# Nanobody contacts on a CopC domain-containing protein

A site built mostly of β-strands poses a mixed chemical problem: its exposed backbone groups need hydrogen-bond partners once water is displaced, while its nonpolar side chains need a matching surface. A 124-residue nanobody faced such a site on a bacterial CopC domain-containing protein. All structures and binding outcomes here were computed, with no experimental measurements behind them.

Target sequence: MAIRTLFASLSFSASVDQQTGSMSVFDVVDELRVPQLPIHLQSFVISLILEKTSSSEKSGKLFIHLLTPDGKQATVGSGEMQFPAEQRKLKAIFRFGGFPINQFGDHRFVVSWLDKAGVKQGEAILDFSVVQATQVAQGAPQSSGKPEFPN

Starting nanobody: QVQLQESGGGLVQPGSSLRLSCAASGFTFDDYMMHWVRQAPGKGPEWVSSILLDNDFKNYATSVKGRFSISRDNPSKTLYLQMNSLRPEDSAVYYCARDGGYESDSNSDGDGYRGQGTQVTVSS

Folding the sequences together gives this model.
Amino acid sequence: MAIRTLFASLSFSASVDQQTGSMSVFDVVDELRVPQLPIHLQSFVISLILEKTSSSEKSGKLFIHLLTPDGKQATVGSGEMQFPAEQRKLKAIFRFGGFPINQFGDHRFVVSWLDKAGVKQGEAILDFSVVQATQVAQGAPQSSGKPEFPN
Amino acid sequence: QVQLQESGGGLVQPGSSLRLSCAASGFTFDDYMMHWVRQAPGKGPEWVSSILLDNDFKNYATSVKGRFSISRDNPSKTLYLQMNSLRPEDSAVYYCARDGGYESDSNSDGDGYRGQGTQVTVSS
């Protein structure tokens, strides 16, 4: 594959410093413990560092699919992918401000990137589980029934 | 420039229906999850409904489930909220909102946005 994944993470927060290019990831997620569903996560973030290996110019499209415990698949995000001029690495973040969780069980994000011809150049898999809490696990950060939107 | 322009609000009696529209421009509408949020006087914002990138996955607040229907038309870059069986407690400014999305070190357009809103008033 012409694009290599150097880093992939699911978290509640992330940023890329505009001057240094350094990525910070906070509160990595492998399991959500919630008392009841449905919920909306007010901050849910997929962070990626990608490297092109064969061409000085790569552009295409990123897709994020969610596989839910019932075996269904939804597209939850997409975006244009373009490596910065004269750089082999791309740092990318998908931020969800109102991500819906409707099922208990194992979930899988599949992040795929395709070139201009629609040929898959790579993917990353980010798994997490949703478990029903009795009481003490209640209070995952920013989890409520209300998404948050700046304006 | 990201722009979200809501329309279709008005003054109606209880039990009436209204259809809100949101015209989107300045971004790739098809790539973003969309929401309706409302705010009544003296209250904080209240989430109403969300829709993923197509019409197959929709969510509603308990207070509106069964009465409201969200939809989107990606070719026309338009989000809709069909509101049936309106009640006085549905009175609010309704905002169309774009969720956050993709950003990279060559693209910085990943922030969420909401429009200016459209007033819905339900009174007898």
């Amino acid at each position: 594959m012409a694009i290599r994944t150097l880093f992939a993470s699911l978290s509640f927060s992330a940023s890329v410093d505009q001057q240094t290019g350094s990525m910070s990831v906070f509160d990595v997620v492998d399991e959500l413990r919630v008392p009841q569903l449905p919920i909306h996560l007010q901050s849910f973030v997929i962070s990626l560092i990608l490297e092109k290996t064969s061409s000085s110019e790569k552009s295409g499209k990123l897709f994020i699919h969610l596989l839910t415990p019932d075996g269904k698949q939804a597209t939850v995000g997409s975006g244009e992918m373009q490596f910065p001029a004269e750089q082999r690495k791309l740092k990318a973040i998908f931020r969800f401000g109102g991500f819906p969780i409707n099922q208990f069980g194992d979930h899988r994000f599949v992040v795929s990137w395709l070139d201009k011809a629609g040929v898959k150049q790579g993917e990353a898999i980010l798994d997490f589980s949703v478990v029903q809490a009795t009481q003490v696990a209640q209070g995952a950060p920013q989890s409520s029934g209300k998404p948050e939107f700046p304006n | 420039q990201v722009q979200l322009q809501e329309s279709g609000g008005g003054l109606v009696q209880p039990g009436s229906s209204l259809r809100l529209s949101c015209a989107a421009s300045g971004f790739t509408f098809d790539d973003y999850m969309m929401h309706w949020v409302r705010q009544a006087p003296g209250k904080g914002p209240e989430w109403v409904s969300s829709i993923l990138l197509d019409n197959d996955f929709k969510n509603y607040a308990t207070s509106v489930k069964g009465r409201f229907s969200i939809s989107r038309d990606n070719p026309s870059k338009t989000l809709y909220l069909q509101m049936n069986s309106l009640r006085p407690e549905d009175s609010a400014v309704y905002y169309c909102a774009r969720d956050g999305g993709y950003e990279s070190d060559s693209n910085s357009d990943g922030d969420g946005y909401r429009g200016q809103g459209t007033q819905v008033t339900v009174s007898s």

Numbering runs sequentially along each chain and follows no antibody scheme. Residues belong to the nanobody unless marked as the target's. Each round made one mutation in the working design, meaning the best design up to that point.

## The base of CDR3 and the neighboring loops

In round 1, R98S at the base of CDR3 was predicted to strongly disfavor binding. R98 had only grazed target F149, yet with serine the nanobody could not be placed on the target with confidence. So slight a contact did not explain the loss, although the larger side chain may have supported the loop's shape.

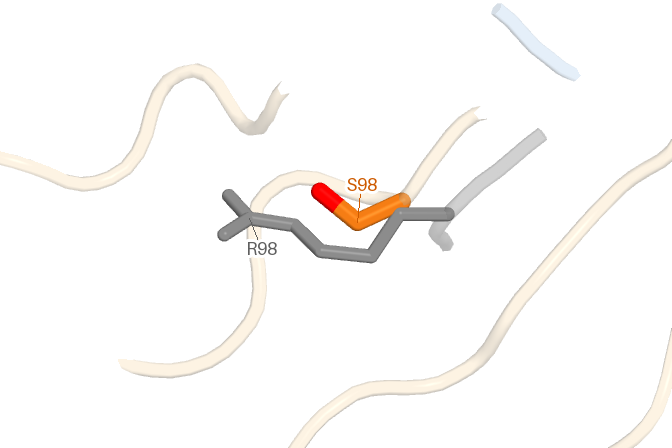
Close-up of R98S, with the old side chain gray and the new one orange; target residues, blue in these views, are too distant to appear here. Each close-up shows one of several predicted models, with close polar atoms joined by dashes; the discussion ignores those that don't recur across predictions.

The predicted change in binding for D99T, in round 2, was a large decrease. D99 had rested against target F96, G97 and F149 and hydrogen-bonded to the backbone of target G97 and G98. Threonine kept only the packing on target G97, and H35 and A97 also lost touch with target F149. New contacts from M33 and L52 did not compensate, probably because a hydroxyl could not replace the carboxylate's hold on the backbone.

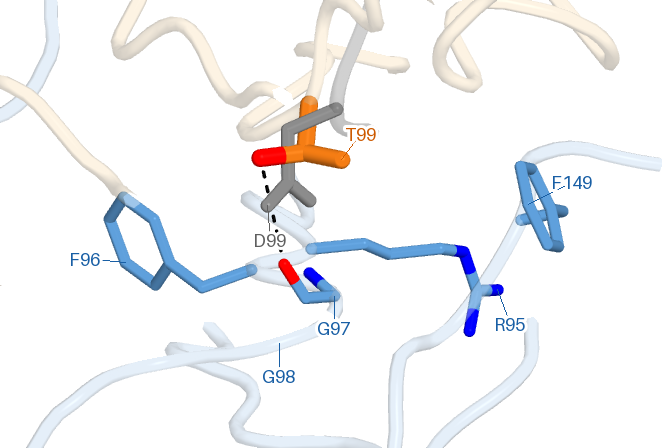
D99T beside target R95, F96, G97, G98 and F149.

The R98I variant of round 3 was expected to bind about as well as the working design and was not kept. Isoleucine, like arginine, just brushed target F149. Elsewhere M33 reached target F96, and G100 made a backbone hydrogen bond with target R95. Alongside the serine result, this suggested that position 98 needed bulk more than charge.

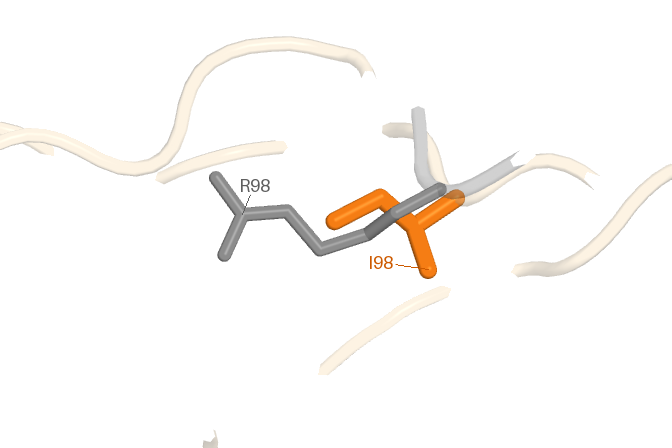
R98I, with no target residue near enough to be drawn.

In round 4, M33F in CDR1 was predicted to reduce affinity sharply compared with the working design. M33 had lain against target P100, whereas the phenylalanine variant gave no reliable pose. Methionine can bend to fit an uneven surface, and a rigid ring may have been too broad for this space.

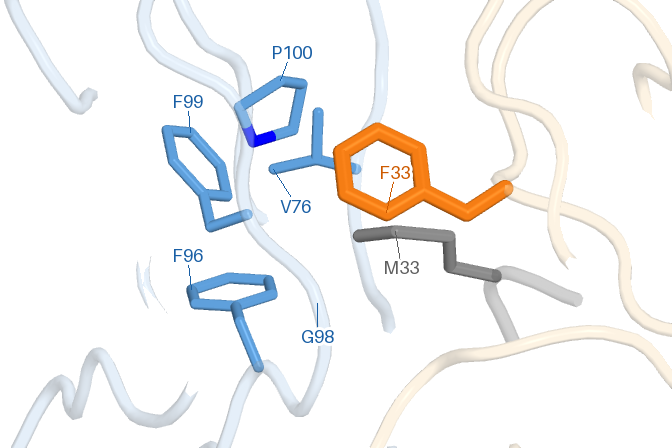
M33F near target V76, F96, G98, F99 and P100.

In terms of predicted binding, D99E in round 5 was a long step backward. The charge was unchanged, but no trustworthy complex emerged. Aspartate had held its carboxylate against the backbone of target G97 and G98, and an extra methylene plausibly put that group out of register.

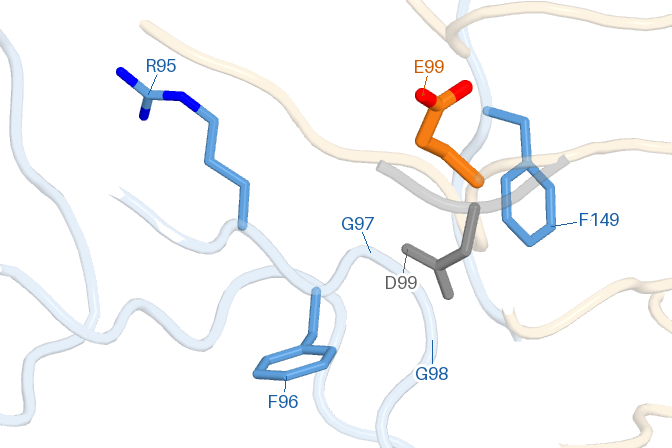
D99E laid onto the earlier design's pose, with target R95, F96, G97, G98 and F149.

Round 6 placed L53Y within CDR2, where it was computed to weigh heavily against binding. Leucine had spread across target T75, V76 and G77, while tyrosine touched only target T75. D31 gained a backbone hydrogen bond with target G77 and M33 reached target F96 and F99, without making up the difference. The long, flat ring seemed to suit this stretch of strand less well than leucine's compact branch.

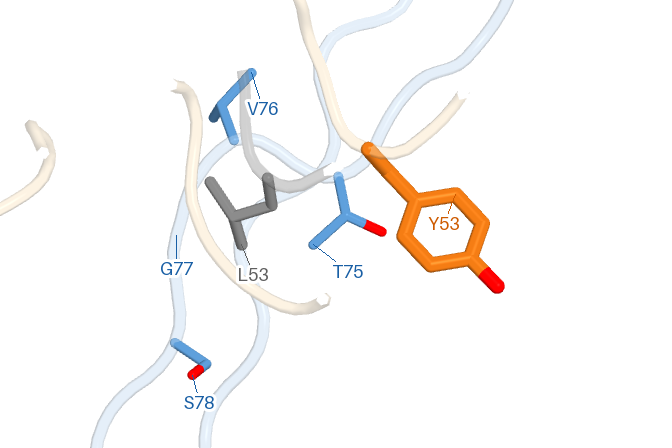
L53Y along target T75, V76, G77 and S78.

For D99N in round 7, the modelled effect on binding was a steep drop. Asparagine still packed against target F96 and G97 and bonded to the latter's backbone, but lost the bond to target G98 and the contact with target F149. Among other shifts, M33 left target P100 and Y102 lost its bond to target E80. Together with threonine and glutamate, this implied that the position needed both the charge and the length of aspartate. The starting nanobody remained the working design.

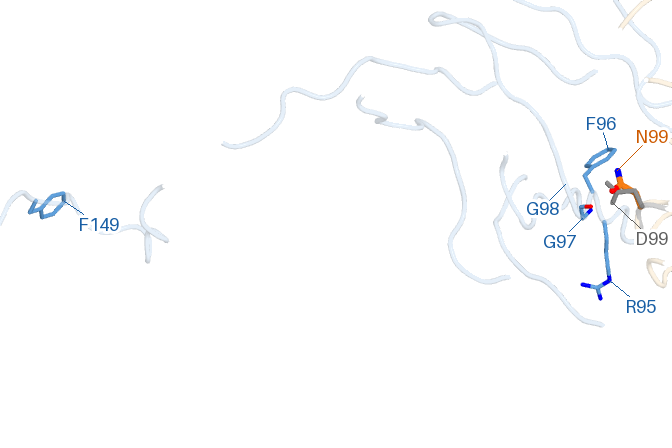
D99N facing target R95, F96, G97, G98 and F149.

## CDR3 along the target strand

The D105S variant in round 8 was predicted to bind the target less well. D105 sat at the end of a CDR3 segment that paired with the target's backbone, and it both hydrogen-bonded to and packed against target K91. Serine preserved the backbone pairing and added a bond to the same backbone, but gave up the packing. Removing a negative charge beside lysine may also have mattered, though no salt bridge had been modelled there.

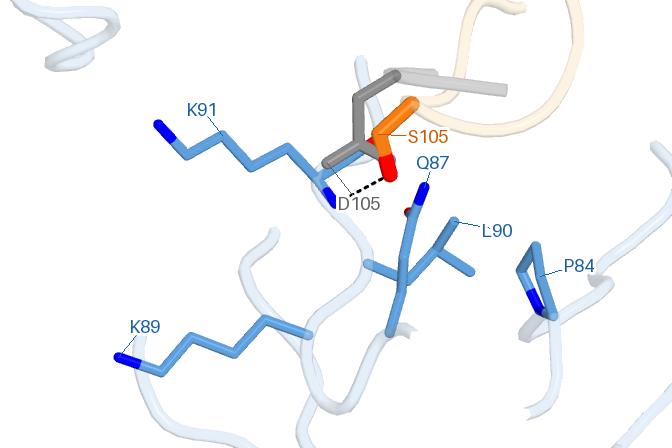
D105S with target P84, Q87, K89, L90 and K91.

Compared with the working design, D105Y in round 9 was expected to lower affinity. Tyrosine settled on target P84 and lost the backbone pairing and packing with target K91. M33 gained contact with target F96 and L52 with target V76, but added nonpolar contact was apparently a poor exchange for the hold on that lysine.

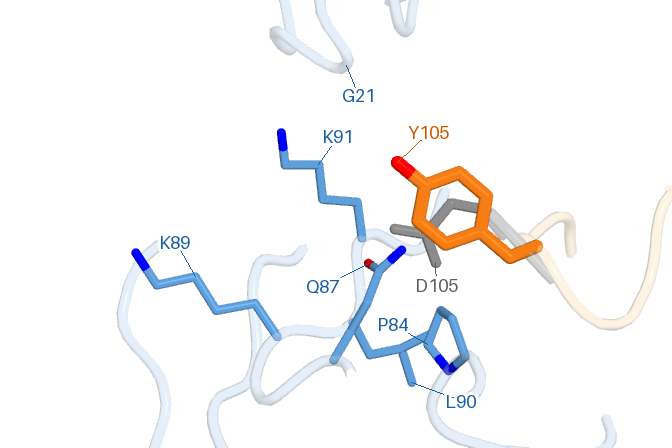
D105Y among target G21, P84, Q87, K89, L90 and K91.

For predicted binding, G100T in round 10 was a step back from the working design. Glycine had scarcely touched target R95. Threonine packed against it and hydrogen-bonded to the backbone of target R95 and G97, so the contacts did not account for the result. One possibility was that the loop needed a conformation that is easy for glycine and strained for a β-branched residue.

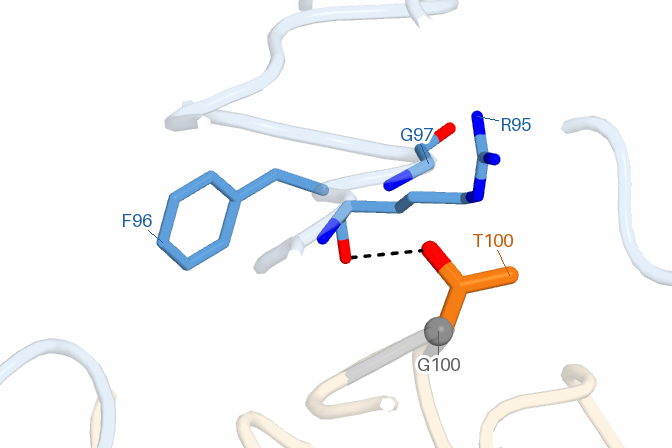
G100T next to target R95, F96 and G97.

In round 11, G101A within the paired segment of CDR3 was predicted to favor binding. Alanine retained glycine's backbone hydrogen bond with target R95 and made no new contact itself. However, G100 now also bonded to that backbone, and M33 packed against target F96 and F99. The methyl group may have steadied the loop in a shape suited to pairing. G101A was carried forward.

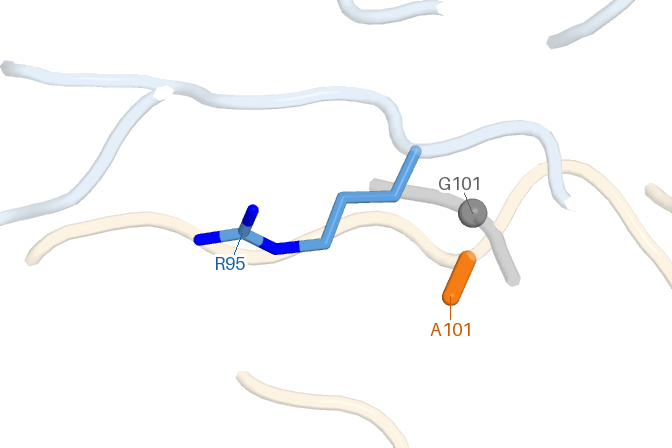
G101A beside target R95.

The computed change in binding for D111K, in round 12, was essentially none. Neither aspartate nor lysine made a lasting target contact from this part of CDR3, which probably explained why reversing the charge was tolerated. D105 lost a hydrogen bond to target Q87 that it had in the working design, at no evident cost. D111 was retained.

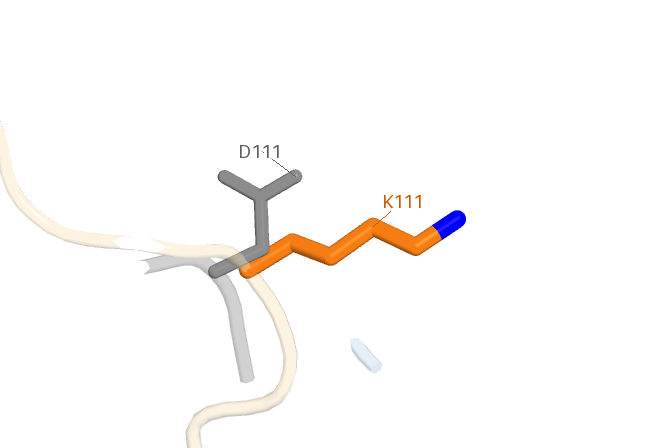
D111K, with no target residue close enough to show.

Round 13 made the S104T variant, which was predicted to bind the target better. Serine had contacted only target A92, while threonine also reached target M81 and L90. Its extra methyl group likely filled nonpolar space there, and β-branching generally suits an extended backbone. Y102 lost contact with target A92 and D105 with target L90, but S104T joined G101A in the working design.

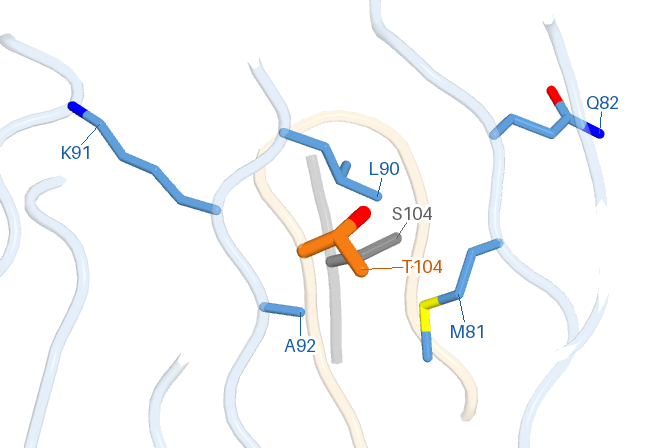
S104T with target M81, Q82, L90, K91 and A92.

## CDR2 and the far end of the CDR3 strand

In round 14, L52G in CDR2 was predicted to enhance affinity relative to the working design. Leucine had been resting on target V76, and glycine made only a glancing contact with target T75. Its neighbors gained instead: L53 paired its backbone with target T75, D54 hydrogen-bonded to the same residue, and S50 packed against target P100. Removing the side chain seemingly let the loop lie closer to the target strand. L52G was carried forward too.

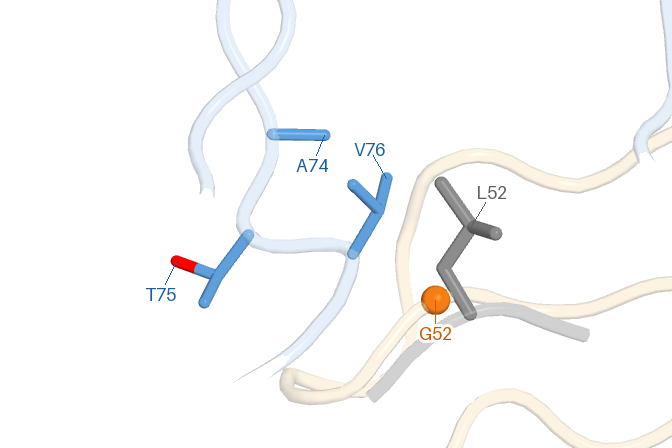
L52G opposite target A74, T75 and V76.

In terms of modelled binding, S106I in round 15 was neither a gain nor a loss. Serine had hydrogen-bonded to the backbone of target Q82, whereas isoleucine packed against target Q82 and P84. The polar and nonpolar interactions appeared to be of similar worth at this CDR3 position, and serine stayed.

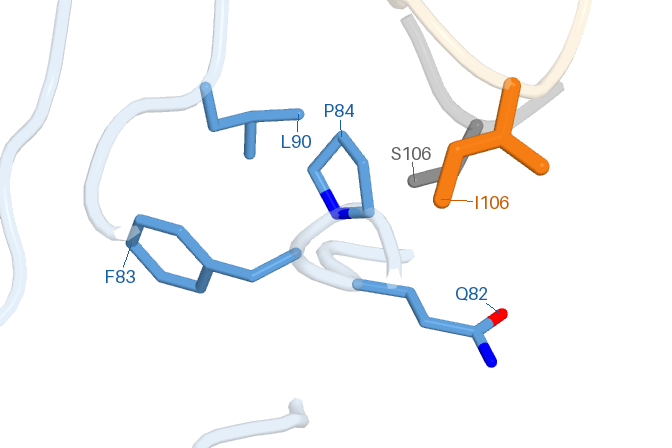
S106I near target Q82, F83, P84 and L90.

In round 16, D105E within CDR3 was predicted to have a neutral influence on binding. Glutamate still packed against target K91 and bonded to its backbone. It lacked aspartate's backbone-to-backbone pairing and contacts with target P84 and Q87, and S106 lost its bond to target Q82. Serine and tyrosine had been tried in an earlier design, but the comparison suggested that an acidic side chain lying against target K91 mattered most. The mutation was not adopted.

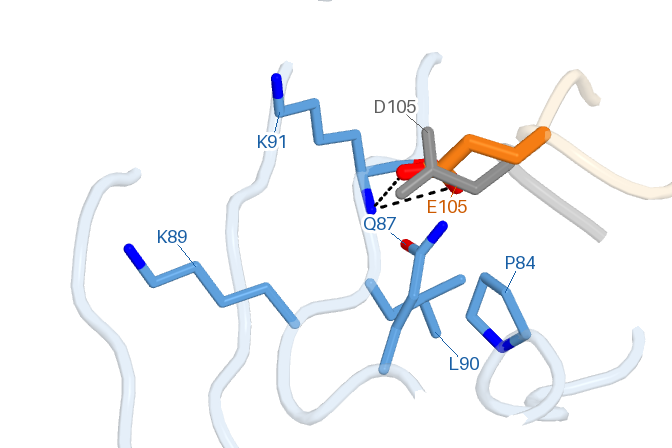
D105E beside target P84, Q87, K89, L90 and K91.

The predicted change in binding for G52M, in round 17, was a decrease. Where glycine had hardly touched the target, methionine packed against target A74, V76 and P100. Meanwhile S50 left target P100, D54 lost its bond to target T75, and F57 shifted from target L66 toward target K72 and Q73. As with leucine, a large side chain here seemed to make its contacts at its neighbors' expense, and glycine was kept.

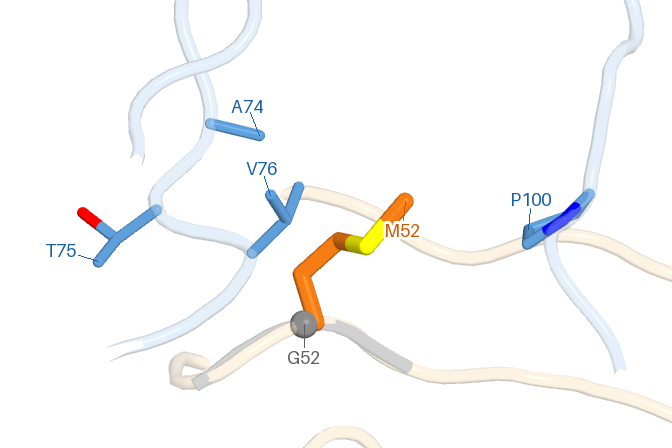
G52M with target A74, T75, V76 and P100.

The F57I variant of round 18 was expected to bind more weakly. In the working design, this CDR2 phenylalanine covered a nonpolar patch formed by target L66, A74, V76, F99 and P100. Isoleucine reached only target A74 and V76. D56 picked up target A74, but M33 lost target F96 and S106 its bond to target Q82. The patch probably needed the breadth of the ring, and F57 remained.

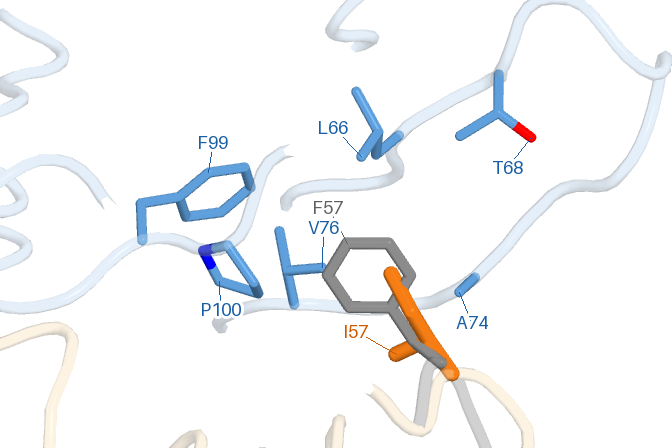
F57I against target L66, T68, A74, V76, F99 and P100.

## The whole interface

The best design overall combined G101A, S104T and L52G. It was predicted to bind far better than the start, and its interface was modelled with confidence.

Final nanobody: QVQLQESGGGLVQPGSSLRLSCAASGFTFDDYMMHWVRQAPGKGPEWVSSIGLDNDFKNYATSVKGRFSISRDNPSKTLYLQMNSLRPEDSAVYYCARDGAYETDSNSDGDGYRGQGTQVTVSS

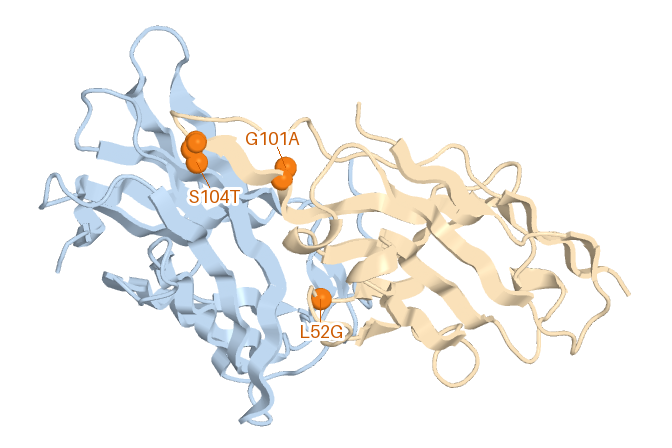
The whole final complex, with the target pale blue, the nanobody pale orange and the side chains that differ from the start as orange spheres.

The predictions favored a CDR3 that paired with the backbone of target K91, I93 and R95, anchored by aspartate at 99 against target G97 and G98. Along that segment they preferred glycine at 100, alanine at 101, threonine at 104 and an acidic residue at 105, with a bulky side chain at 98. Positions 106 and 111 tolerated the mutations tried. Y102 packed against target L62 and F94, while D31 and E103 formed salt bridges with target K61 and R95 respectively, though these positions were never varied.

On the adjoining nonpolar surface, the predictions favored flexible methionine at 33, leucine at 53 and an aromatic ring at 57, with glycine at 52 apparently leaving CDR2 room to hydrogen-bond to target T75. They argued against rings at 33, 53 or 105, large side chains at 52, serine at 98 or 105, threonine at 100, and even close substitutes for D99.